# Side-chain replacements in a minibinder against a PqqD family protein

The target, a PqqD family protein from Candidatus Methanodesulfokores washburnensis: MMRVKPKLREDHMQDALYIFDEETGYIFELNSTAALIWDMIKEGLSEEEIFKKLREIFGEDDSKIMSDLDNFIRKLLEYHLITKE

The starting binder, 80 residues long: MSEEEELEANLRYLERVGARSIEAEVEDPEEQERKKRRMKRLLRGLGPETIRKAAEFYRRKEERSGSSVSLATPYIYDIF

The two are predicted to dock like this:
Amino acid sequence: MMRVKPKLREDHMQDALYIFDEETGYIFELNSTAALIWDMIKEGLSEEEIFKKLREIFGEDDSKIMSDLDNFIRKLLEYHLITKE
Amino acid sequence: MSEEEELEANLRYLERVGARSIEAEVEDPEEQERKKRRMKRLLRGLGPETIRKAAEFYRRKEERSGSSVSLATPYIYDIF
Repeated sequence: MMRVKPKLREDHMQDALYIFDEETGYIFELNSTAALIWDMIKEGLSEEEIFKKLREIFGEDDSKIMSDLDNFIRKLLEYHLITKE
Repeated sequence: MSEEEELEANLRYLERVGARSIEAEVEDPEEQERKKRRMKRLLRGLGPETIRKAAEFYRRKEERSGSSVSLATPYIYDIF
């Protein structure tokens, strides 16, 4: 189960999400798709559940969706924006 | 207007911190310019309270260290 780090400041603008980590000083910009995934993680969806929703929304081929989702989740873990049980 | 003036001052400060950090870490002038443009665009997308809190963070860090500080820059994820 993935959980977002507490104490993040989030600014939702037009089609982007900006995140400021008050502990590290890091500032992140997520495009609209990344912001959607971020919100699904906050809702408690598993990686598999997120994959299925992305398939419904975008209609891309499965390997591209899975690769991009995996890469994005790995980056969130690397920057400690999320934790995985 | 002290709120608008504060926002502009904080934004300019963060831009200076970011520019110094990029110049210290990147040797290629073309790469420096690309990173500075991205950093400026990113900062201008933040809300005013986030700008204030970020500026407070880096001012405090700079005061404690007595030297230049690094502004950590994010990445854009374009999924699909």

All structures and outcomes here came from computer prediction, with no experiment behind them.

## The site

One part of the site lay on the target's strands, where Tyr18, Phe20 and Ile27 offered nonpolar surface near the charged Arg9, Asp11 and Glu29. The binder's second and third helices and their connecting loop covered this patch. A binder strand then ran past target Tyr26 and Phe28, leading to a tail that lay against the target's helices, around Ile37, Leu54, Phe58 and Ile65.

Each variant was made from the best design so far and compared with it. Only replacements from an improved variant were carried forward.

## Variant 1: R41L and D78P

R41L with D78P left predicted binding about the same. Leu41, in the binder's second helix, lost arginine's salt bridge to target Glu29, while Pro78 in the tail gained packing against target Ala34 and Phe72. These effects may have cancelled, or both may have been small.

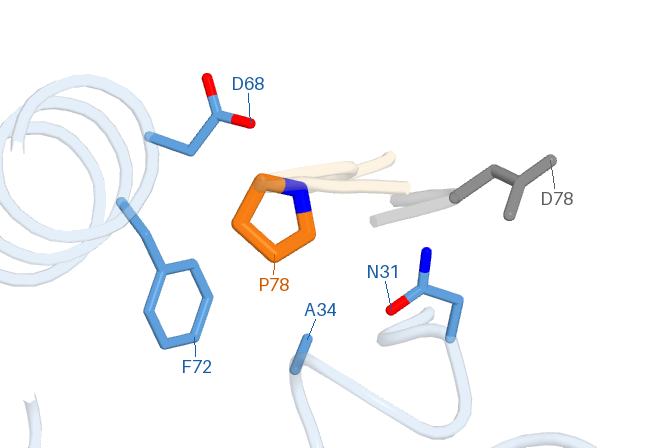
D78P by target Asn31, Ala34, Asp68 and Phe72, with the old binder overlaid on the new pose (old side chain gray, new orange, target residues blue). Each close-up shows one of several predicted models, with close polar atoms joined by dashes; the text follows the consensus of the predictions, so the two can differ.

## Variant 2: L42H and E49D

Predicted binding was weaker with L42H and E49D. Binder Leu42 had covered target Tyr18 and Ile27, whereas histidine hydrogen-bonded to target Glu29 instead. Position 49 only grazed target Arg9 either way, so lost hydrophobic packing was the likelier cause.

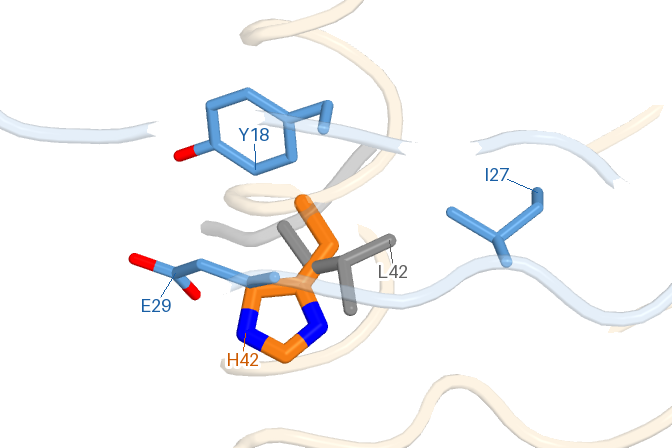
L42H beside target Tyr18, Ile27 and Glu29.

## Variant 3: A72R and P74V

A72R and P74V, both in the binder's strand, made predicted binding far stronger, and this became the best design so far. Arg72 kept alanine's contact with target Tyr26 and added a backbone hydrogen bond to Ile27. Where proline had touched target Phe28, Val74 also reached Tyr26 and Tyr79, and paired with the backbone of Ile27 and Glu29.

Proline lacks a backbone NH, while valine has one and favors extended strands. Better strand pairing plausibly explained the gain, although neither replacement was tested alone.

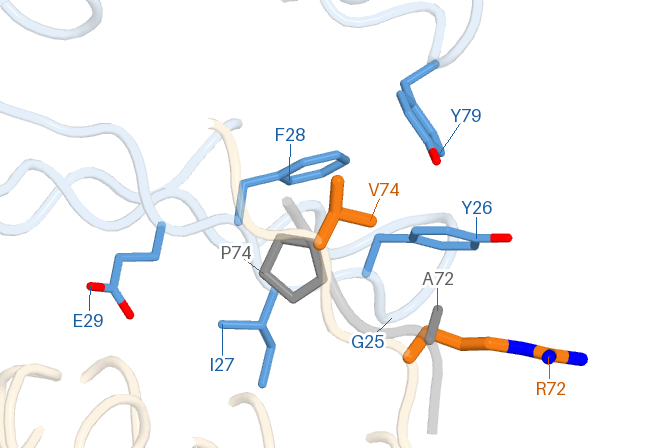
P74V and A72R along target Tyr26, Ile27, Phe28, Glu29 and Tyr79.

## Variant 4: F57M and I76V

With F57M and I76V, predicted binding was far weaker. Met57, in the binder's third helix, retained contact with target Phe20, Thr24 and Gly25. Val76, in the strand, still touched target Leu30 and Phe72 but lost its backbone bond to Asn31. These modest contact changes did not fully explain so large a drop.

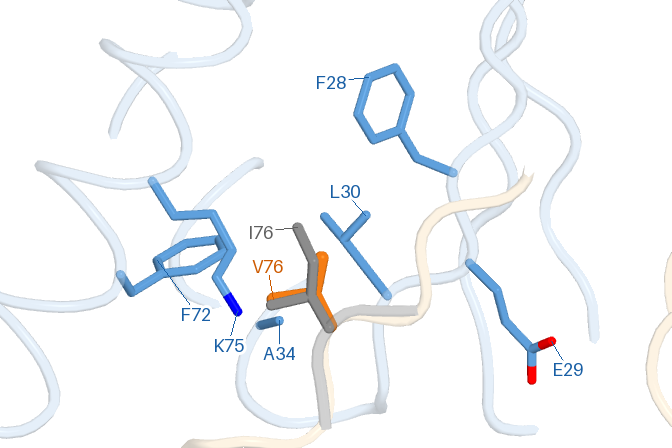
I76V near target Glu29, Leu30 and Phe72.

## Variant 5: T73M and I76F

T73M and I76F made no appreciable difference to predicted binding. Binder position 73 still only brushed target Ile27. Phe76 preserved the backbone pairing and spread onto target Phe28, Lys75 and Leu76, while binder Asp78 lost its salt bridge to that lysine. There appeared to be room for a ring, without a net benefit.

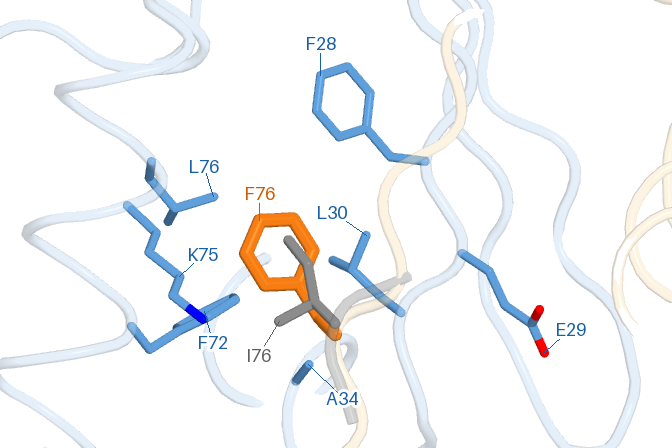
I76F among target Phe28, Leu30, Phe72, Lys75 and Leu76.

## Variant 6: L42V, G47H and V74T

Together, L42V, G47H and V74T gave far weaker predicted binding. The shorter Val42 reached target Tyr18 but no longer Ile27 or Glu29. Thr74, shaped like valine but polar, lost both its packing and its strand pairing. These losses probably outweighed the new hydrogen bond from binder His47 to target Arg9.

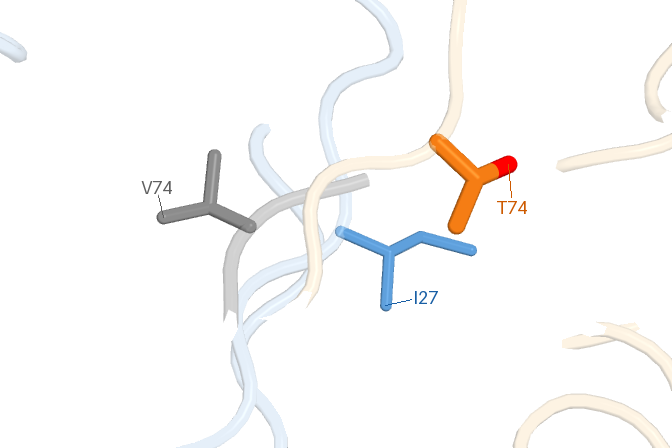
V74T beside target Ile27, with the old binder overlaid on the new pose.

## Variant 7: T50Q and T73F

Far weaker predicted binding followed T50Q and T73F. In the binder's third helix, Thr50 had hydrogen-bonded to target Arg9 and Asp11 while touching Phe20. The longer glutamine lost those bonds and the ring contact. Since binder position 73 stayed peripheral, the loss of threonine's compact fit was the more likely cause.

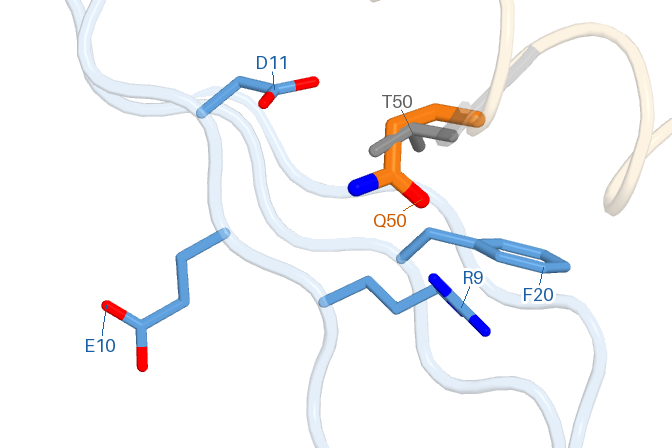
T50Q with target Arg9, Asp11 and Phe20.

## Variant 8: A54S, Y75F and Y77F

A54S, Y75F and Y77F made predicted binding far weaker, leaving no reliable model of the complex. Previously, binder Ala54 had rested on target Phe20, Tyr75 had touched target Glu29, and Tyr77 had hydrogen-bonded to that glutamate. Adding a hydroxyl at a nonpolar contact and removing hydroxyls near a carboxylate could each have hurt.

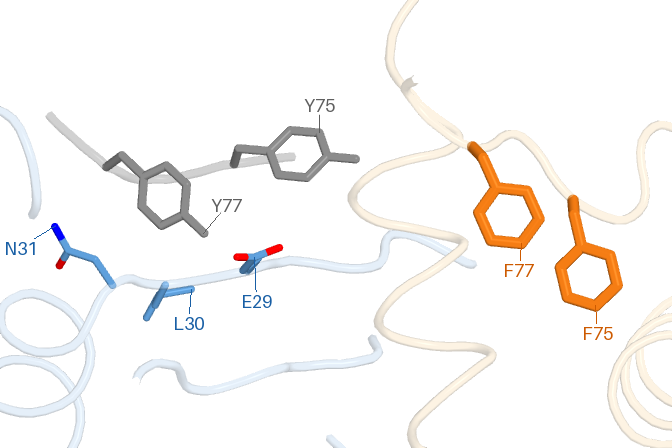
Y77F and Y75F, overlaid on the earlier pose, near target Glu29, Leu30 and Asn31.

## Variant 9: G45L and F57S

Predicted binding was far weaker after G45L and F57S, and the binder could not be placed with confidence. Its Gly45 had sat near target Asp11, Met13 and Tyr18, where leucine might have been crowded. Serine at 57 removed the ring that had covered target Phe20. Either explanation remained speculative.

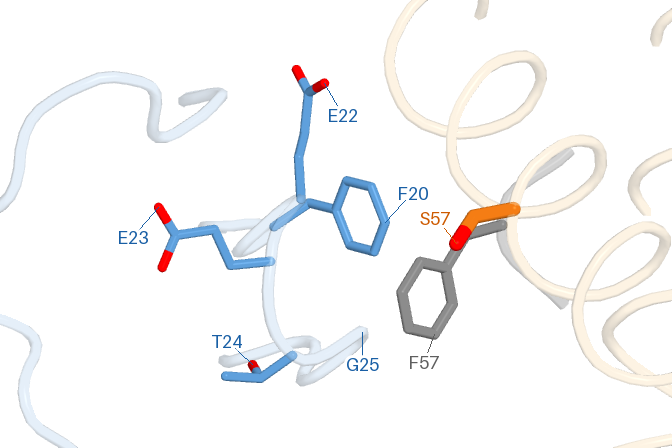
F57S, overlaid on the earlier pose, near target Phe20, Thr24 and Gly25.

## Variant 10: F57L and I79S

The pair F57L and I79S weakened predicted binding. Leu57 held on to target Phe20 but not Thr24 or Gly25. In the tail, Ser79 exchanged isoleucine's packing against target Thr33, Ala34, Ile37 and Phe72 for a hydrogen bond to Asp68. That bond apparently could not make up for reduced packing at both positions.

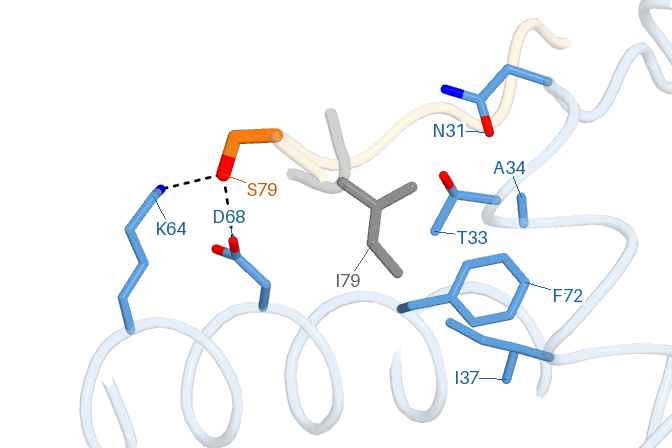
I79S among target Thr33, Ala34, Ile37, Asp68 and Phe72.

## Variant 11: G45S and G47S

With G45S and G47S, predicted binding was essentially unchanged. Where the glycines had offered no side chain, Ser45 hydrogen-bonded to target Tyr18 and Ser47 to target Asp11. Polar groups must shed water to bond with each other, which may explain why nothing was gained.

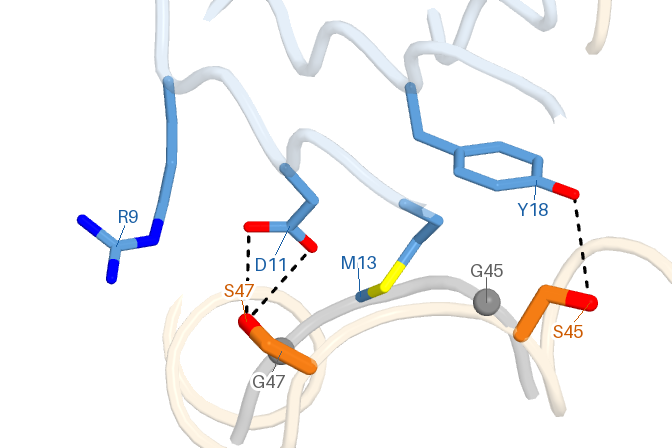
G45S and G47S near target Arg9, Asp11, Met13 and Tyr18.

## Variant 12: F57S, Y75T and Y77F

F57S, Y75T and Y77F led to far weaker predicted binding. Ser57 scarcely reached target Phe20, which the ring had covered. Phe77 lost tyrosine's hydrogen bond to target Glu29, although Thr75 formed its own. Lost packing at 57 and the missing hydroxyl at 77 were both plausible contributors.

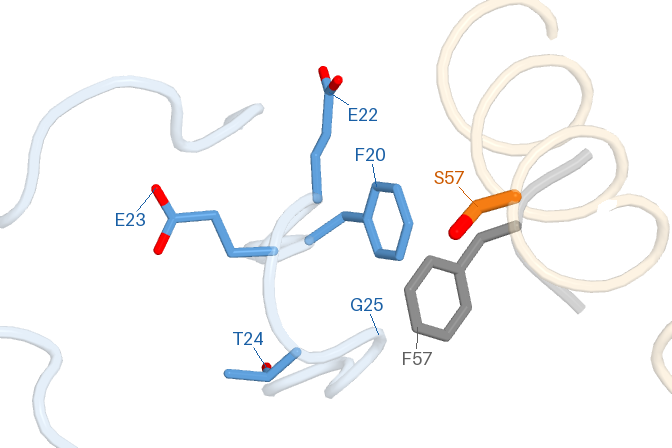
F57S facing target Phe20, Glu22, Thr24 and Gly25.

## Variant 13: K53Y, F57Y and F80L

Predicted binding grew stronger with K53Y, F57Y and F80L, which joined A72R and P74V in the best design so far. Tyr53 kept lysine's contacts with target Arg9 and Phe20, but offered the arginine a hydrogen bond in place of a positive charge. Tyr57 preserved the ring's packing and bonded to the backbone of target Thr24.

At the binder's end, Leu80 stayed against target Leu54, Phe58 and Ile65 and also reached Glu60 and Lys64. Any of these replacements could have helped.

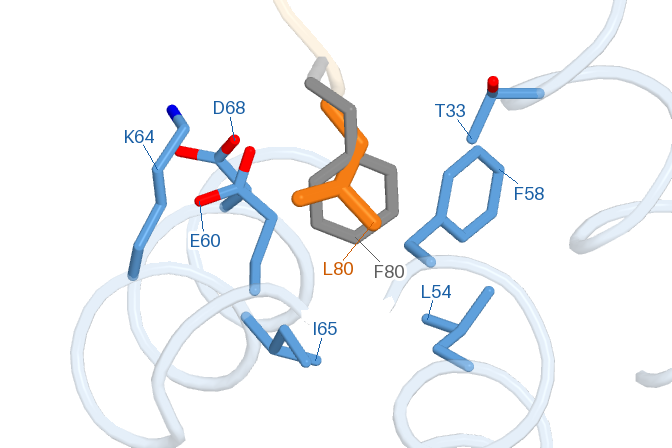
F80L among target Thr33, Leu54, Phe58, Glu60, Lys64, Ile65 and Asp68.

## Variant 14: L46F and Y58F

L46F and Y58F produced weaker predicted binding. In the binder's loop, Phe46 extended beyond target Tyr18 and Ile27 to Asp11, Ile19 and Phe20, while binder Tyr53 lost its contact with Phe20. Binder Phe58 lacked the hydroxyl to bond with the backbone of target Gly25. Crowding or the lost bond may have outweighed the broader packing.

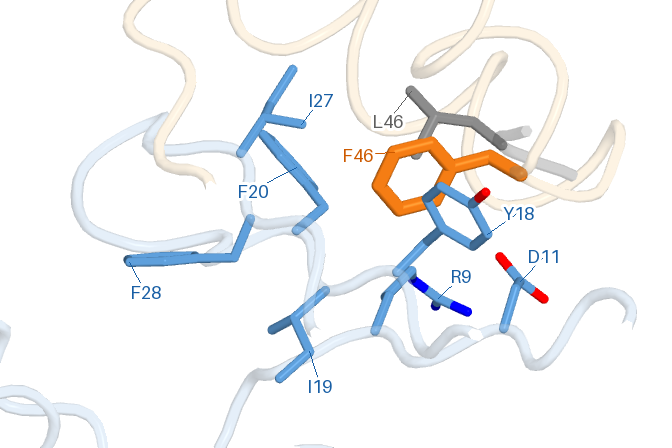
L46F against target Asp11, Tyr18, Phe20 and Ile27.

## Variant 15: L42M, Y53H and L80Q

Binding was predicted to be weaker with L42M, Y53H and L80Q. Met42 added contact with target Phe28, and His53 kept the bond to target Arg9 but left Phe20. Gln80 lost leucine's packing and its backbone bond to target Asp68, suggesting that a polar amide suited this hydrophobic pocket poorly.

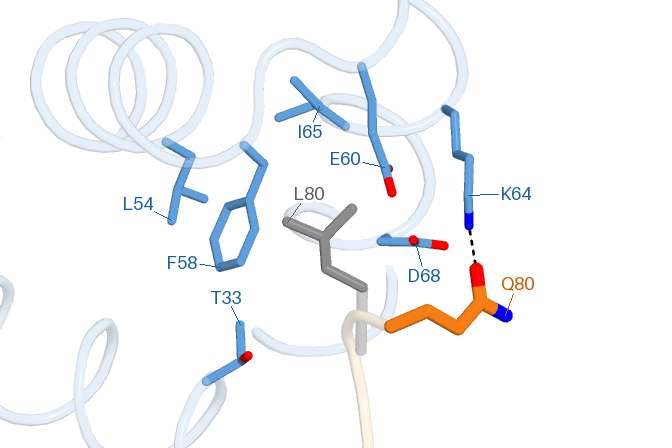
L80Q with target Leu54, Phe58, Glu60, Lys64 and Ile65.

## Variant 16: R72E and L80I

R72E combined with L80I weakened predicted binding. Glu72 maintained strand pairing but lost arginine's bond to the backbone of target Thr24. Ile80, which branches closer to the backbone than leucine, no longer reached target Thr33, Leu54, Glu60 or Lys64. Both the reversed charge and the altered shape may have mattered.

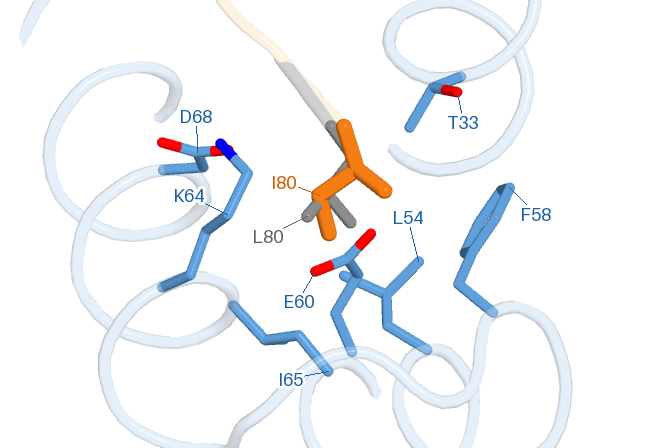
L80I with target Thr33, Leu54, Phe58 and Ile65.

## Variant 17: Y53W, A54E and I79M

Y53W, A54E and I79M gave far weaker predicted binding, with no trustworthy structure to inspect. Binder Tyr53 and Ala54 had both lain against target Phe20, where a bulkier ring and a charge might have fitted badly. Methionine might also have disturbed binder Ile79's packing against the target's helices.

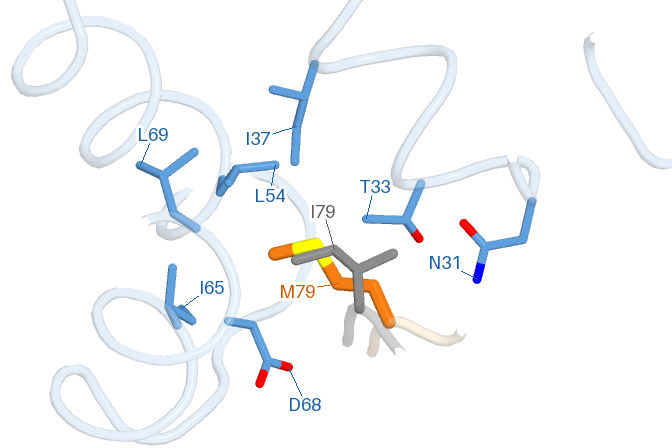
I79M, overlaid on the earlier pose, near target Thr33, Ile37 and Asp68.

## Variant 18: G45A, R72F and L80F

After G45A, R72F and L80F, predicted binding was weaker. Ala45 gained packing against target Tyr18, but binder Phe72 could not keep arginine's bond to target Thr24. Phe80 retained leucine's contacts except with target Leu54. These losses might have outweighed the added methyl contact.

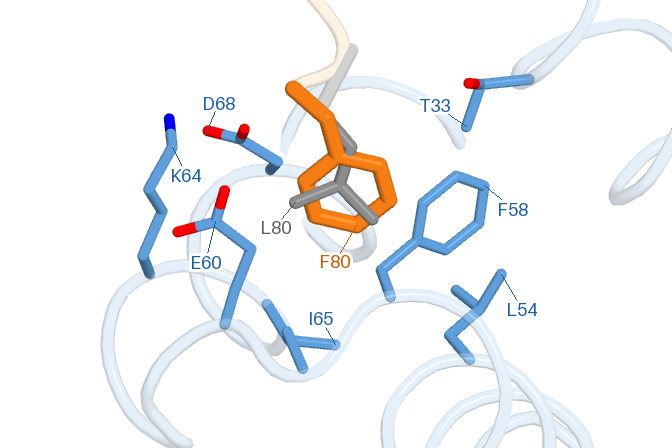
L80F beside target Leu54, Phe58, Ile65 and Asp68.

## Variant 19: R38A, E49F and I76P

R38A, E49F and I76P made predicted binding far weaker, and the binder shifted on the target. Ala38 lost arginine's salt bridge to target Glu29, while binder position 49, already peripheral, made no lasting contact. Pro76 lost the backbone bonds to target Glu29 and Asn31, consistent with proline disrupting strand pairing.

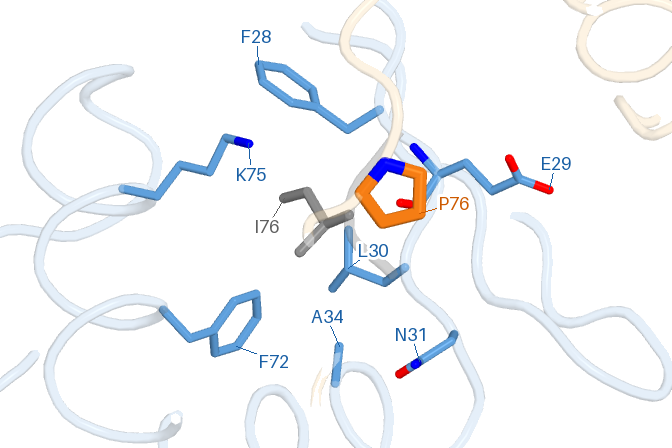
I76P along target Glu29, Leu30, Asn31 and Phe72.

## The resulting design

Variant 13 was the best overall, with far stronger predicted binding than the start and a confidently modelled interface. It carried K53Y, F57Y, A72R, P74V and F80L.

Its sequence: MSEEEELEANLRYLERVGARSIEAEVEDPEEQERKKRRMKRLLRGLGPETIRYAAEYYRRKEERSGSSVSLRTVYIYDIL

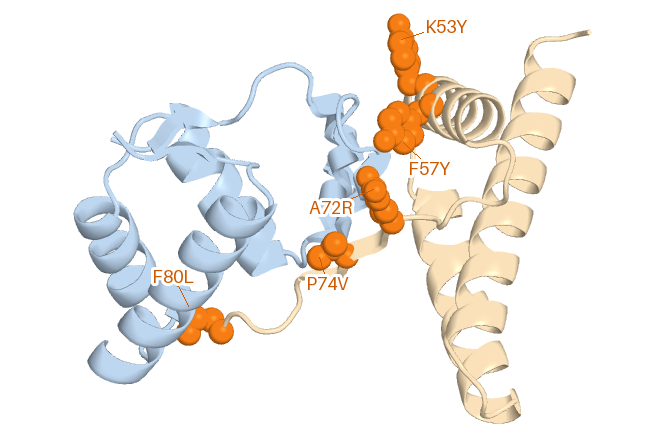
The whole final complex, with the target pale blue, the binder pale orange and side chains changed from the start as orange spheres.

## What this target wanted from a binder

Because replacements always came in groups, preferences at single positions were inferences. The predictions favored a binder strand paired with the backbone of target Ile27, Glu29 and Asn31. That meant arginine at binder position 72, valine at 74, and isoleucine or phenylalanine at 76, followed by Tyr77 bonding to target Glu29.

Over the target's strands, they favored binder Leu42 and Leu46 for hydrophobic cover, compact Thr50 and Ala54, and tyrosines at 53, 57 and 58 that combined packing with hydrogen bonds. Against the target's helices, they favored hydrophobic Ile79 and Leu80 in the binder's tail.

The predictions argued against proline at binder positions 74 or 76, threonine at 74, loss of the ring at 57, and polar side chains at 42, 54, 79 or 80. Extra bulk or hydrogen bonds alone did not reliably help. The favored designs added interactions while keeping strand pairing and hydrophobic packing largely intact.